# Changing a minibinder against a Ferrimonas YheU family protein

Target, a YheU family protein from Ferrimonas: MLIDYATLKSTLDPDTLNNLCREFLIRQIGDEGFDHTDSAGLADGITKVQLALARGELVVEYSEAEESVAIRRREELVSLDQNGSCPV

Starting binder: SSEEEEERRKFVKALAKLLPYIENWDNYSKSERRFYIRMFKAAFRRYAEPAAEVGVSDDDLDRDPKRVFKRLRRYVEEYKASQ

Backbone model:
């Protein structure tokens, strides 16, 4: 189930939203990403994730199995769009 | 006050984005319903003062979510009519 980013931004506490972005960024970099990403680089990356979410390049998906939300790349959801629930 | 009106405006904005999703309430799975209940609870926590003005609580959502949604939709409609 896809969740509109503007809805999440208006509803969730900002710290919760930032943690979601940080988790996505860490997964994209991998386990050793901290070796080349300092705290300033991480903050810049979080800002870029938020911009990509605002542009629709990244989306938020709710997982029923995990009962949690995660950020996904829009192009990774092509097969999920076959449910007919995604406006893209 | 100006701060109170701004918080009320933000609450109404959040509700206006959430409420269209619950139009599909009867078709949601149990897990999807829990997700939206958590979203409304997060909004009540973030915008506590206007949520108190409506008279809605987390417990009300757990007991009778459709009644809460009806009250929230009415609140949004009344706010917009007063602008």
């Amino acid at each position: 189930m896809l969740i509109d980013y503007a809805t999440l931004k208006s509803t969730l506490d900002p710290d919760t939203l930032n943690n979601l972005c940080r988790e996505f960024l860490i997964r994209q970099i991998g386990d050793e990403g901290f070796d080349h990403t300092d705290s300033a680089g991480l903050a810049d990356g979080i800002t870029k994730v938020q911009l990509a979410l605002a542009r629709g390049e990244l989306v938020v998906e709710y997982s029923e199995a995990e009962e949690s939300v995660a950020i996904r790349r829009r192009e990774e959801l092509v097969s999920l769009d076959q449910n007919g629930s995604c406006p893209v | 006050s100006s701060e109170e009106e701004e918080e009320r405006r933000k609450f109404v904005k959040a509700l206006a984005k959430l409420l269209p999703y619950i139009e599909n309430w009867d078709n949601y799975s149990k897990s999807e319903r829990r997700f939206y209940i958590r979203m409304f609870k997060a909004a009540f926590r973030r915008y506590a003062e206007p949520a108190a003005e409506v008279g809605v609580s987390d417990d009300d959502l757990d007991r009778d979510p459709k009644r809460v949604f009806k009250r929230l939709r009415r609140y949004v409609e009344e706010y917009k009519a007063s602008q």

The structures and binding outcomes for every variant are computed predictions, not measurements.

## L to T at position 18

Suppose someone swaps in T here. Would that be an upgrade for binding?

No, a large predicted downgrade. L18, on the binder's first helix, rests against the target's T7, and with T the model finds no reliable binding position. The smaller, more polar side chain probably cannot supply that packing.

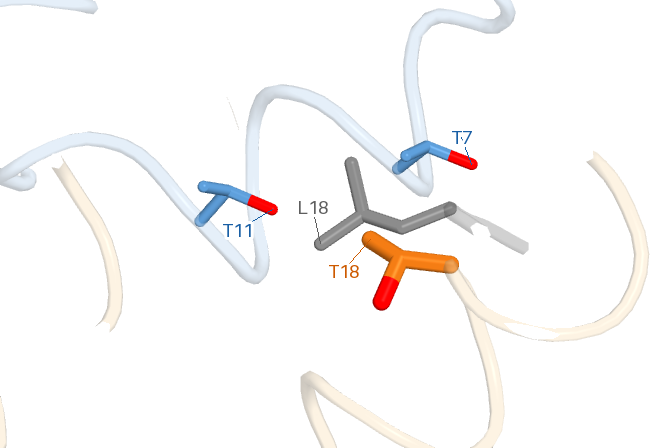
L to T at position 18 near target T7 and T11, with the old side chain gray, the new one orange and target residues blue. In every panel, a dashed line is a polar contact in that particular model; the text counts only contacts that most of the models share.

## F to T at position 35

Keep or toss, binding-wise?

Toss; predicted binding worsens sharply. From the binder's second helix, F35 nestles among the target's M1, I3, Y62 and V69. The variant has no dependable placement, presumably because T is too small to cover this mostly hydrophobic patch.

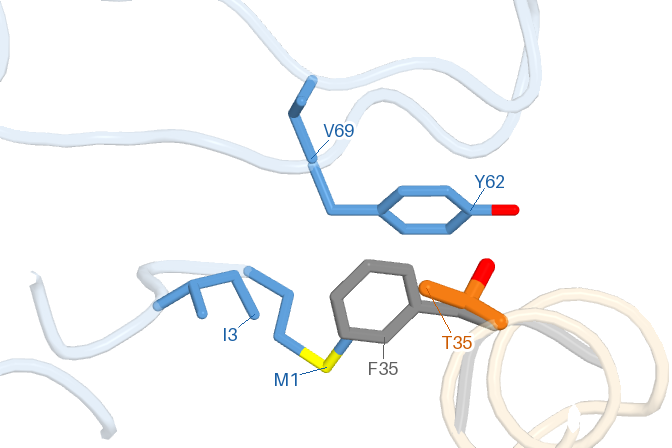
F to T at position 35, overlaid on the earlier pose, with target M1, I3, Y62 and V69.

## R to N at position 38 and R to Y at position 46

Does this variant bind more tightly than the parent sequence?

No, far less tightly in the prediction, with no convincing docked arrangement. Both second-helix arginines hydrogen-bond to target backbone: R38 at E67, and R46 at K9, S10 and L12. The replacements probably cannot reproduce those bonds, but this step cannot apportion the blame.

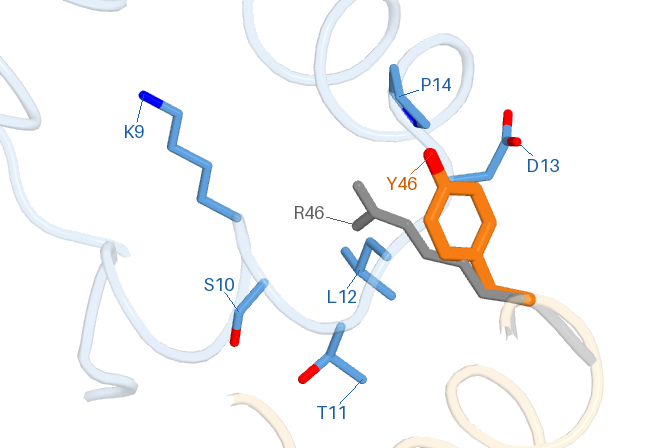
R to Y at position 46, overlaid on the earlier pose, with target K9 through P14.

## Y to L at position 36

Would this change likely compromise the binder's hold?

Unlikely; the hold is predicted to tighten, and L36 is carried forward. Like Y, it lies against the target's M1. Elsewhere, binder Y21 gains hydrogen bonds to target D4 and binder Y28 meets M1, although binder R38 loses its backbone bond. The smaller side chain may let the first helix settle closer.

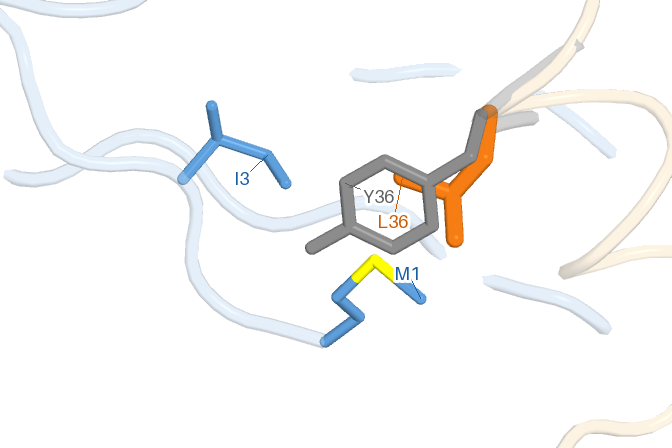
Y to L at position 36, with target M1 and I3.

## K to V at position 17

Would swapping in V be an upgrade?

No, a steep predicted downgrade. K17, on the first helix, leans on the target's A6 and T7, while the variant cannot be placed with confidence. Branched, nonpolar V may be a poor match for this partly polar surface.

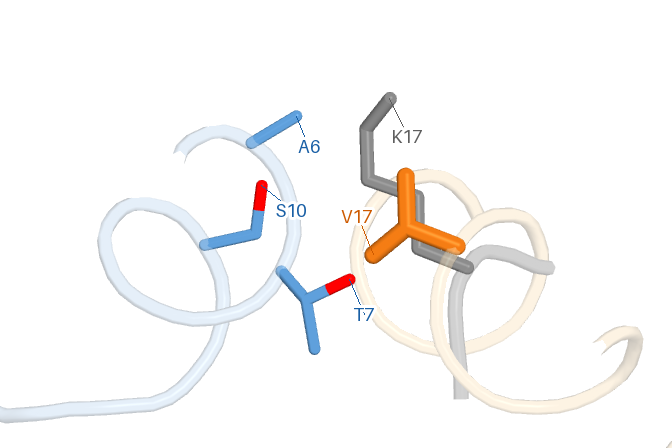
K to V at position 17, with target A6, T7 and S10.

## A to I at position 43

Is this change one to keep or toss?

Toss; modelled binding is much worse. A43, on the second helix, only grazes the target's T11. I presses against it, but binder L18 loses target T7 and binder Y47 loses its bond to the target's S10 backbone. The extra bulk seems to wedge the partners apart.

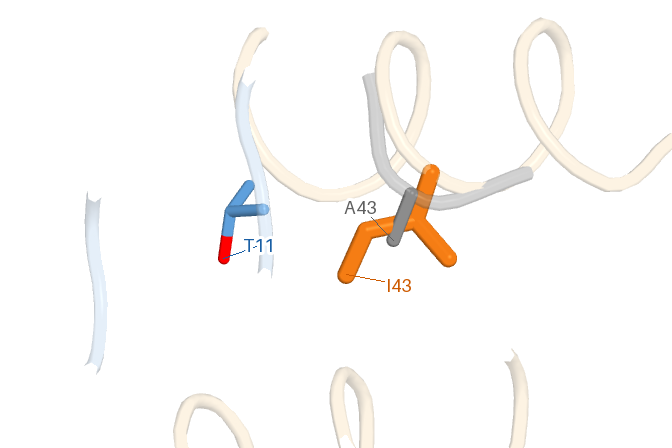
A to I at position 43, with target T11.

## Y to N at position 21

Does the N variant bind more tightly than the parent sequence?

No, it is predicted to bind far less tightly, with no trustworthy pose. Y21, on the first helix, covers the target's I3 and T7 and hydrogen-bonds to D4's side chain and backbone. N is polar too, but probably lacks the ring's reach and packing surface.

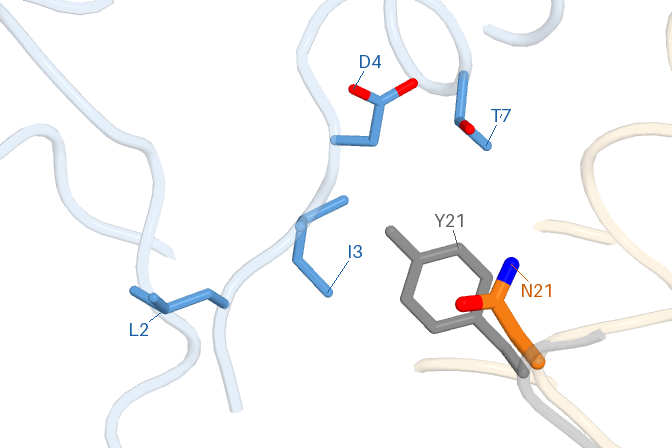
Y to N at position 21, with target L2, I3, D4 and T7.

## K to N at position 17 and R to Q at position 33

Would this pair likely weaken the hold?

Unlikely; the computed hold tightens, and both changes join the parent sequence. N17 gives up K's contact with target A6 but stays against T7, hydrogen-bonding to it through backbone and also bonding to S10. Binder M39 loses target L8. Position 33 has no lasting target contact before or after, so N17 is the likelier contributor, though neither change is tested alone.

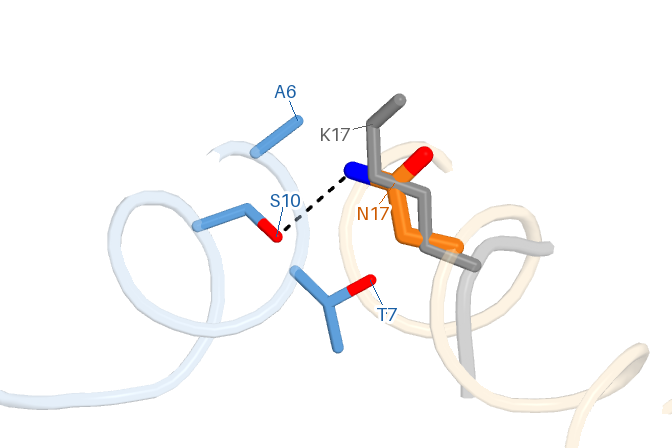
K to N at position 17, with target A6, T7 and S10.

## R to M at position 46

Suppose M takes this spot. Is that an upgrade?

No, a large downgrade in the model. M lies along the target's T11, L12 and D13 but cannot make R's hydrogen bonds to the backbone of K9, S10 and L12. Packing apparently does not replace them.

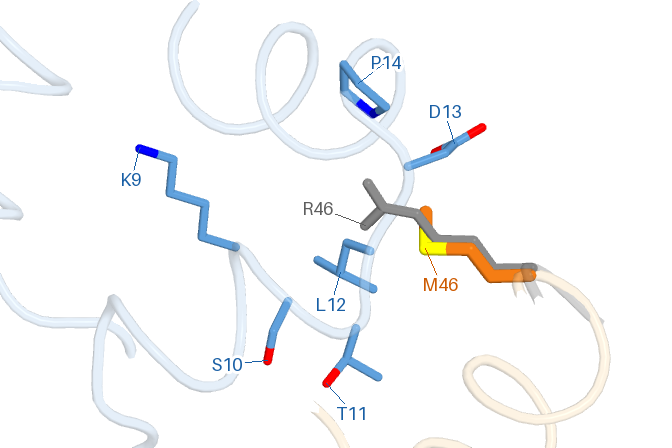
R to M at position 46, with target K9 through P14.

## F to I at position 35 and L to V at position 36

Keep or toss the pair?

Toss; predicted binding falls a long way. I35 retains target Y62 but loses M1, I3 and V69, while V36 still touches M1. Binder M39 shifts from target T11 to I3, and binder E32 stops packing against target E64. The missing ring is the main suspect.

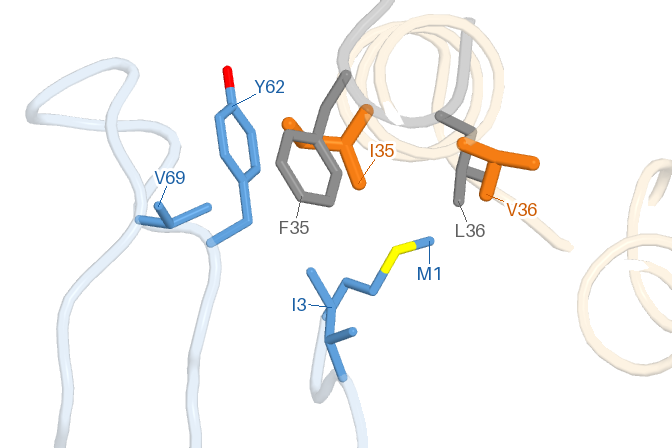
F to I at position 35 and L to V at position 36, with target M1, I3, Y62 and V69.

## Y to F at position 21

Does the F variant grip more tightly than the parent sequence?

No, about as tightly by prediction, so Y stays. F drops the hydrogen bonds to target D4 but still covers I3 and T7. Set beside the N variant, this suggests that the ring matters more than its hydroxyl.

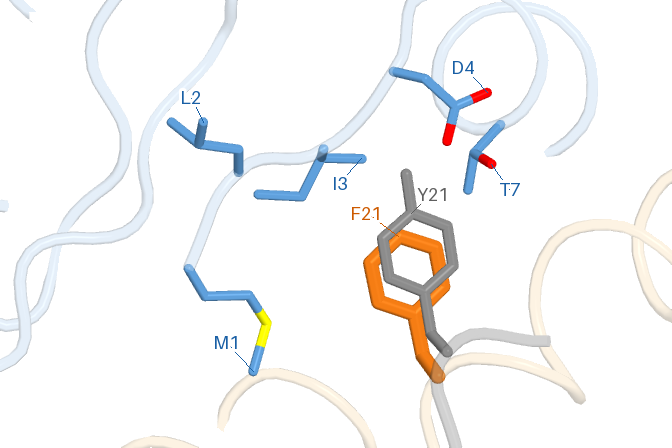
Y to F at position 21, with target M1 through D4 and T7.

## L to V at position 36

Would this change alone likely compromise the hold?

Unlikely; the predicted hold stays about the same, and L remains. V keeps the contact with target M1, though binder M39 loses target T11. This points to I35 as the main cause of the earlier pair's decline.

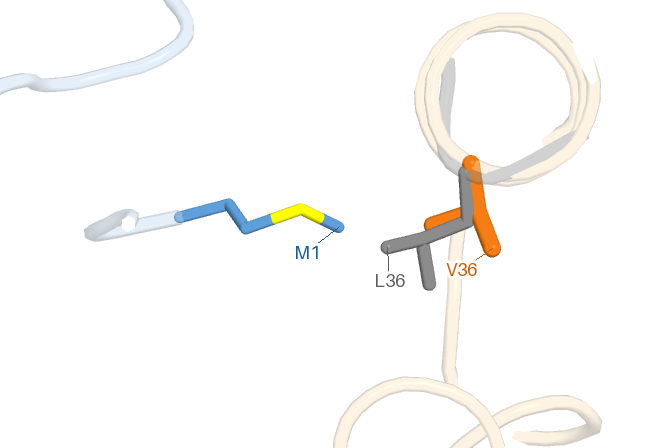
L to V at position 36, with target M1.

## E to R at position 32

Would putting R here be an upgrade?

Yes, a predicted upgrade, and R32 enters the parent sequence. E32, on the second helix, puts a negative charge beside the target's negative E64. R loses contact with target Y62 but stays against M1 and E64, turning a likely repulsion into a salt bridge.

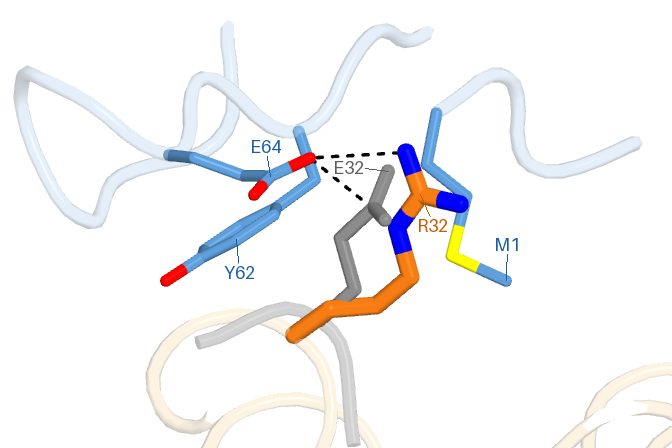
E to R at position 32, with target M1, Y62 and E64.

## Y to E at position 21 and S to K at position 31

Binding-wise, are these keepers?

No, toss them; computed binding is far worse. E21 merely brushes target M1, losing I3, T7 and the bonds to D4, whose charge it shares. K31 reaches target E67 and keeps its backbone bond to Y62, but loses the side-chain bond S makes there. Binder R32's salt bridge also goes. Losing the ring is a plausible cause, though K31 may contribute.

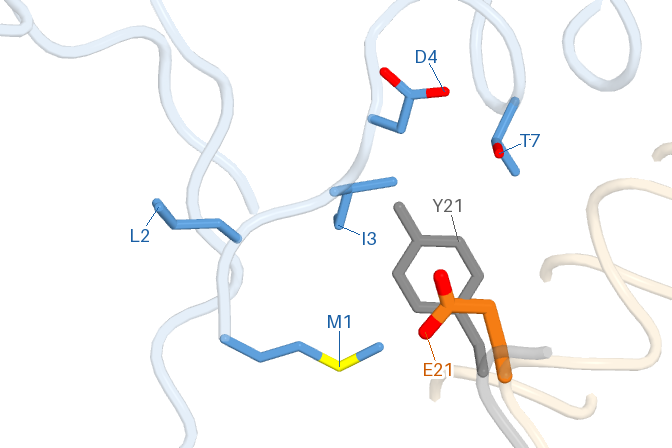
Y to E at position 21, with target M1 through D4 and T7.

## R to G at position 34 and F to Y at position 35

Does this variant bind more tightly than the parent sequence?

No, just about as tightly in the model, and neither change is adopted. G34 forfeits R's salt bridge with target E67, while Y35 covers I3, Y62 and V69 as F does. Binder N17 and S31 lose backbone bonds, and binder M39 regains target L8. The bridge looks dispensable, unless gains elsewhere mask its loss.

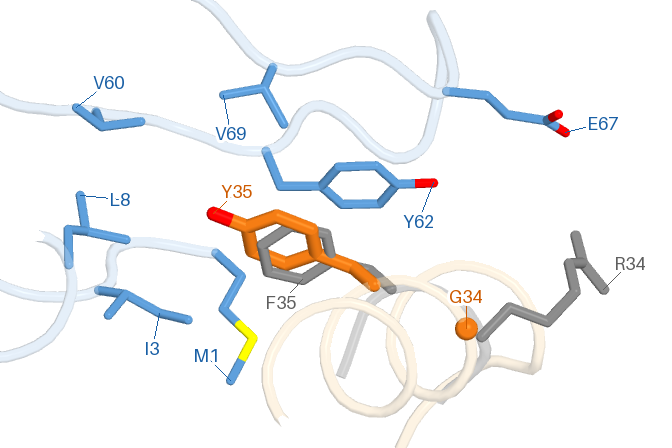
R to G at position 34 and F to Y at position 35, with target residues including I3, Y62, E67 and V69.

## R to K at position 32 and A to Q at position 42

Would these changes likely loosen the hold?

Unlikely; it is expected to stay about the same, so the parent sequence stands. K32 rests on target M1 and E64 without the salt bridge. Q42, on the second helix, only skims target T11 and L12, as A does, plus D13.

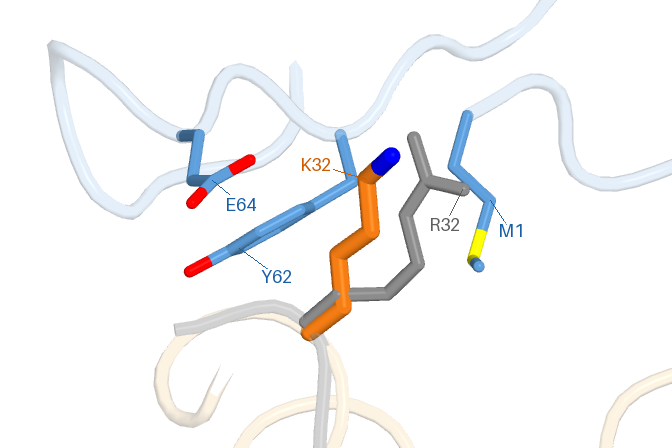
R to K at position 32, with target M1, Y62 and E64.

## R to V at position 32

Suppose V goes in instead. Is that an upgrade?

No, more of a wash in the prediction, and R stays. Uncharged V also sits against target M1 and E64, with no salt bridge. The earlier gain here therefore probably comes mostly from removing E's negative charge.

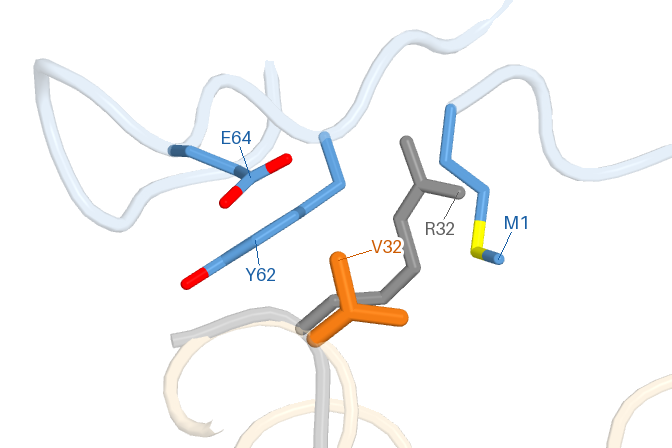
R to V at position 32, with target M1, Y62 and E64.

## M to L at position 39 and R to M at position 46

Keep or toss these two?

Toss; predicted binding worsens. On the second helix, L39 trades M's packing against target T11 for glancing contacts with L8, T11 and L12. M46 keeps target L12 and D13 but loses R's backbone bonds, the likely main cost. The contacts do not explain why this drop is milder than with M46 alone in an earlier parent sequence.

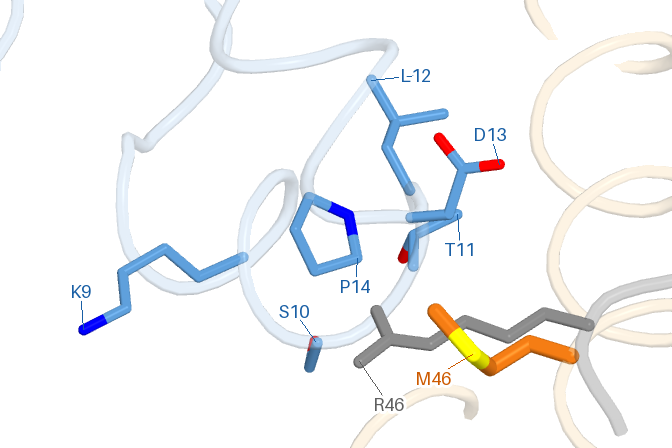
R to M at position 46, with target K9 through P14.

## R to I at position 46

Does the I variant bind more tightly than the parent sequence?

No, far less tightly by prediction. I touches target T11 and L12 but, like M, cannot hydrogen-bond to their stretch of backbone. Binder N17 also loses its backbone bond to target T7, and binder M39 loses T11.

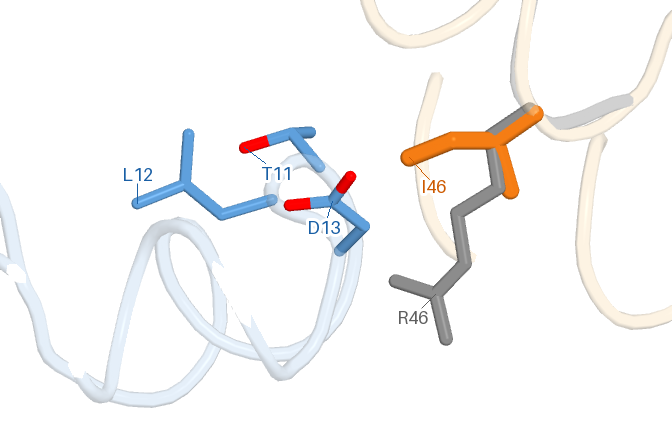
R to I at position 46, with the old binder overlaid on the new pose beside target T11, L12 and D13.

## What does this target want from a binder?

The best design carries K to N at position 17, E to R at position 32, R to Q at position 33 and Y to L at position 36. It has a confidently modelled interface and is predicted to bind far better than the starting binder.

Its sequence: SSEEEEERRKFVKALANLLPYIENWDNYSKSRQRFLIRMFKAAFRRYAEPAAEVGVSDDDLDRDPKRVFKRLRRYVEEYKASQ

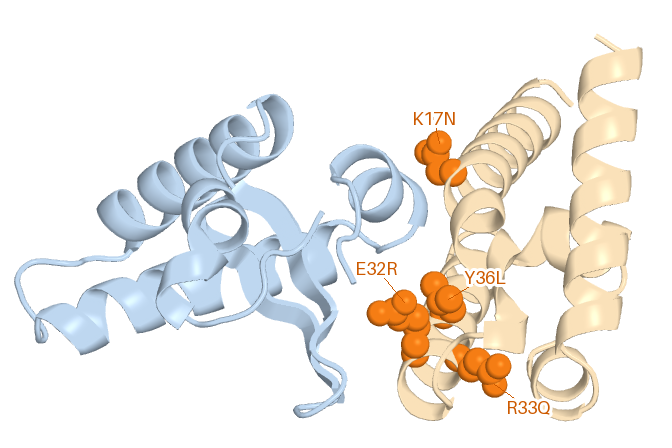
The final complex, with the target pale blue, the binder pale orange and side chains that differ from the start as orange spheres.

The predictions favor aromatic rings at binder position 21, over target I3 and T7, and at position 35, over I3, Y62 and V69. They favor L at 18 for packing against target T7, and R at 46 for hydrogen-bonding to the backbone of K9, S10 and L12.

Around these anchors, they favor polar N at 17 near target T7 and S10, a modest hydrophobic side chain at 36 against M1, and a positive or neutral one at 32 beside E64. They argue against a negative charge at 32, V at 17, added bulk at 43, the loss of either ring, and trading R46's hydrogen bonds for hydrophobic contact.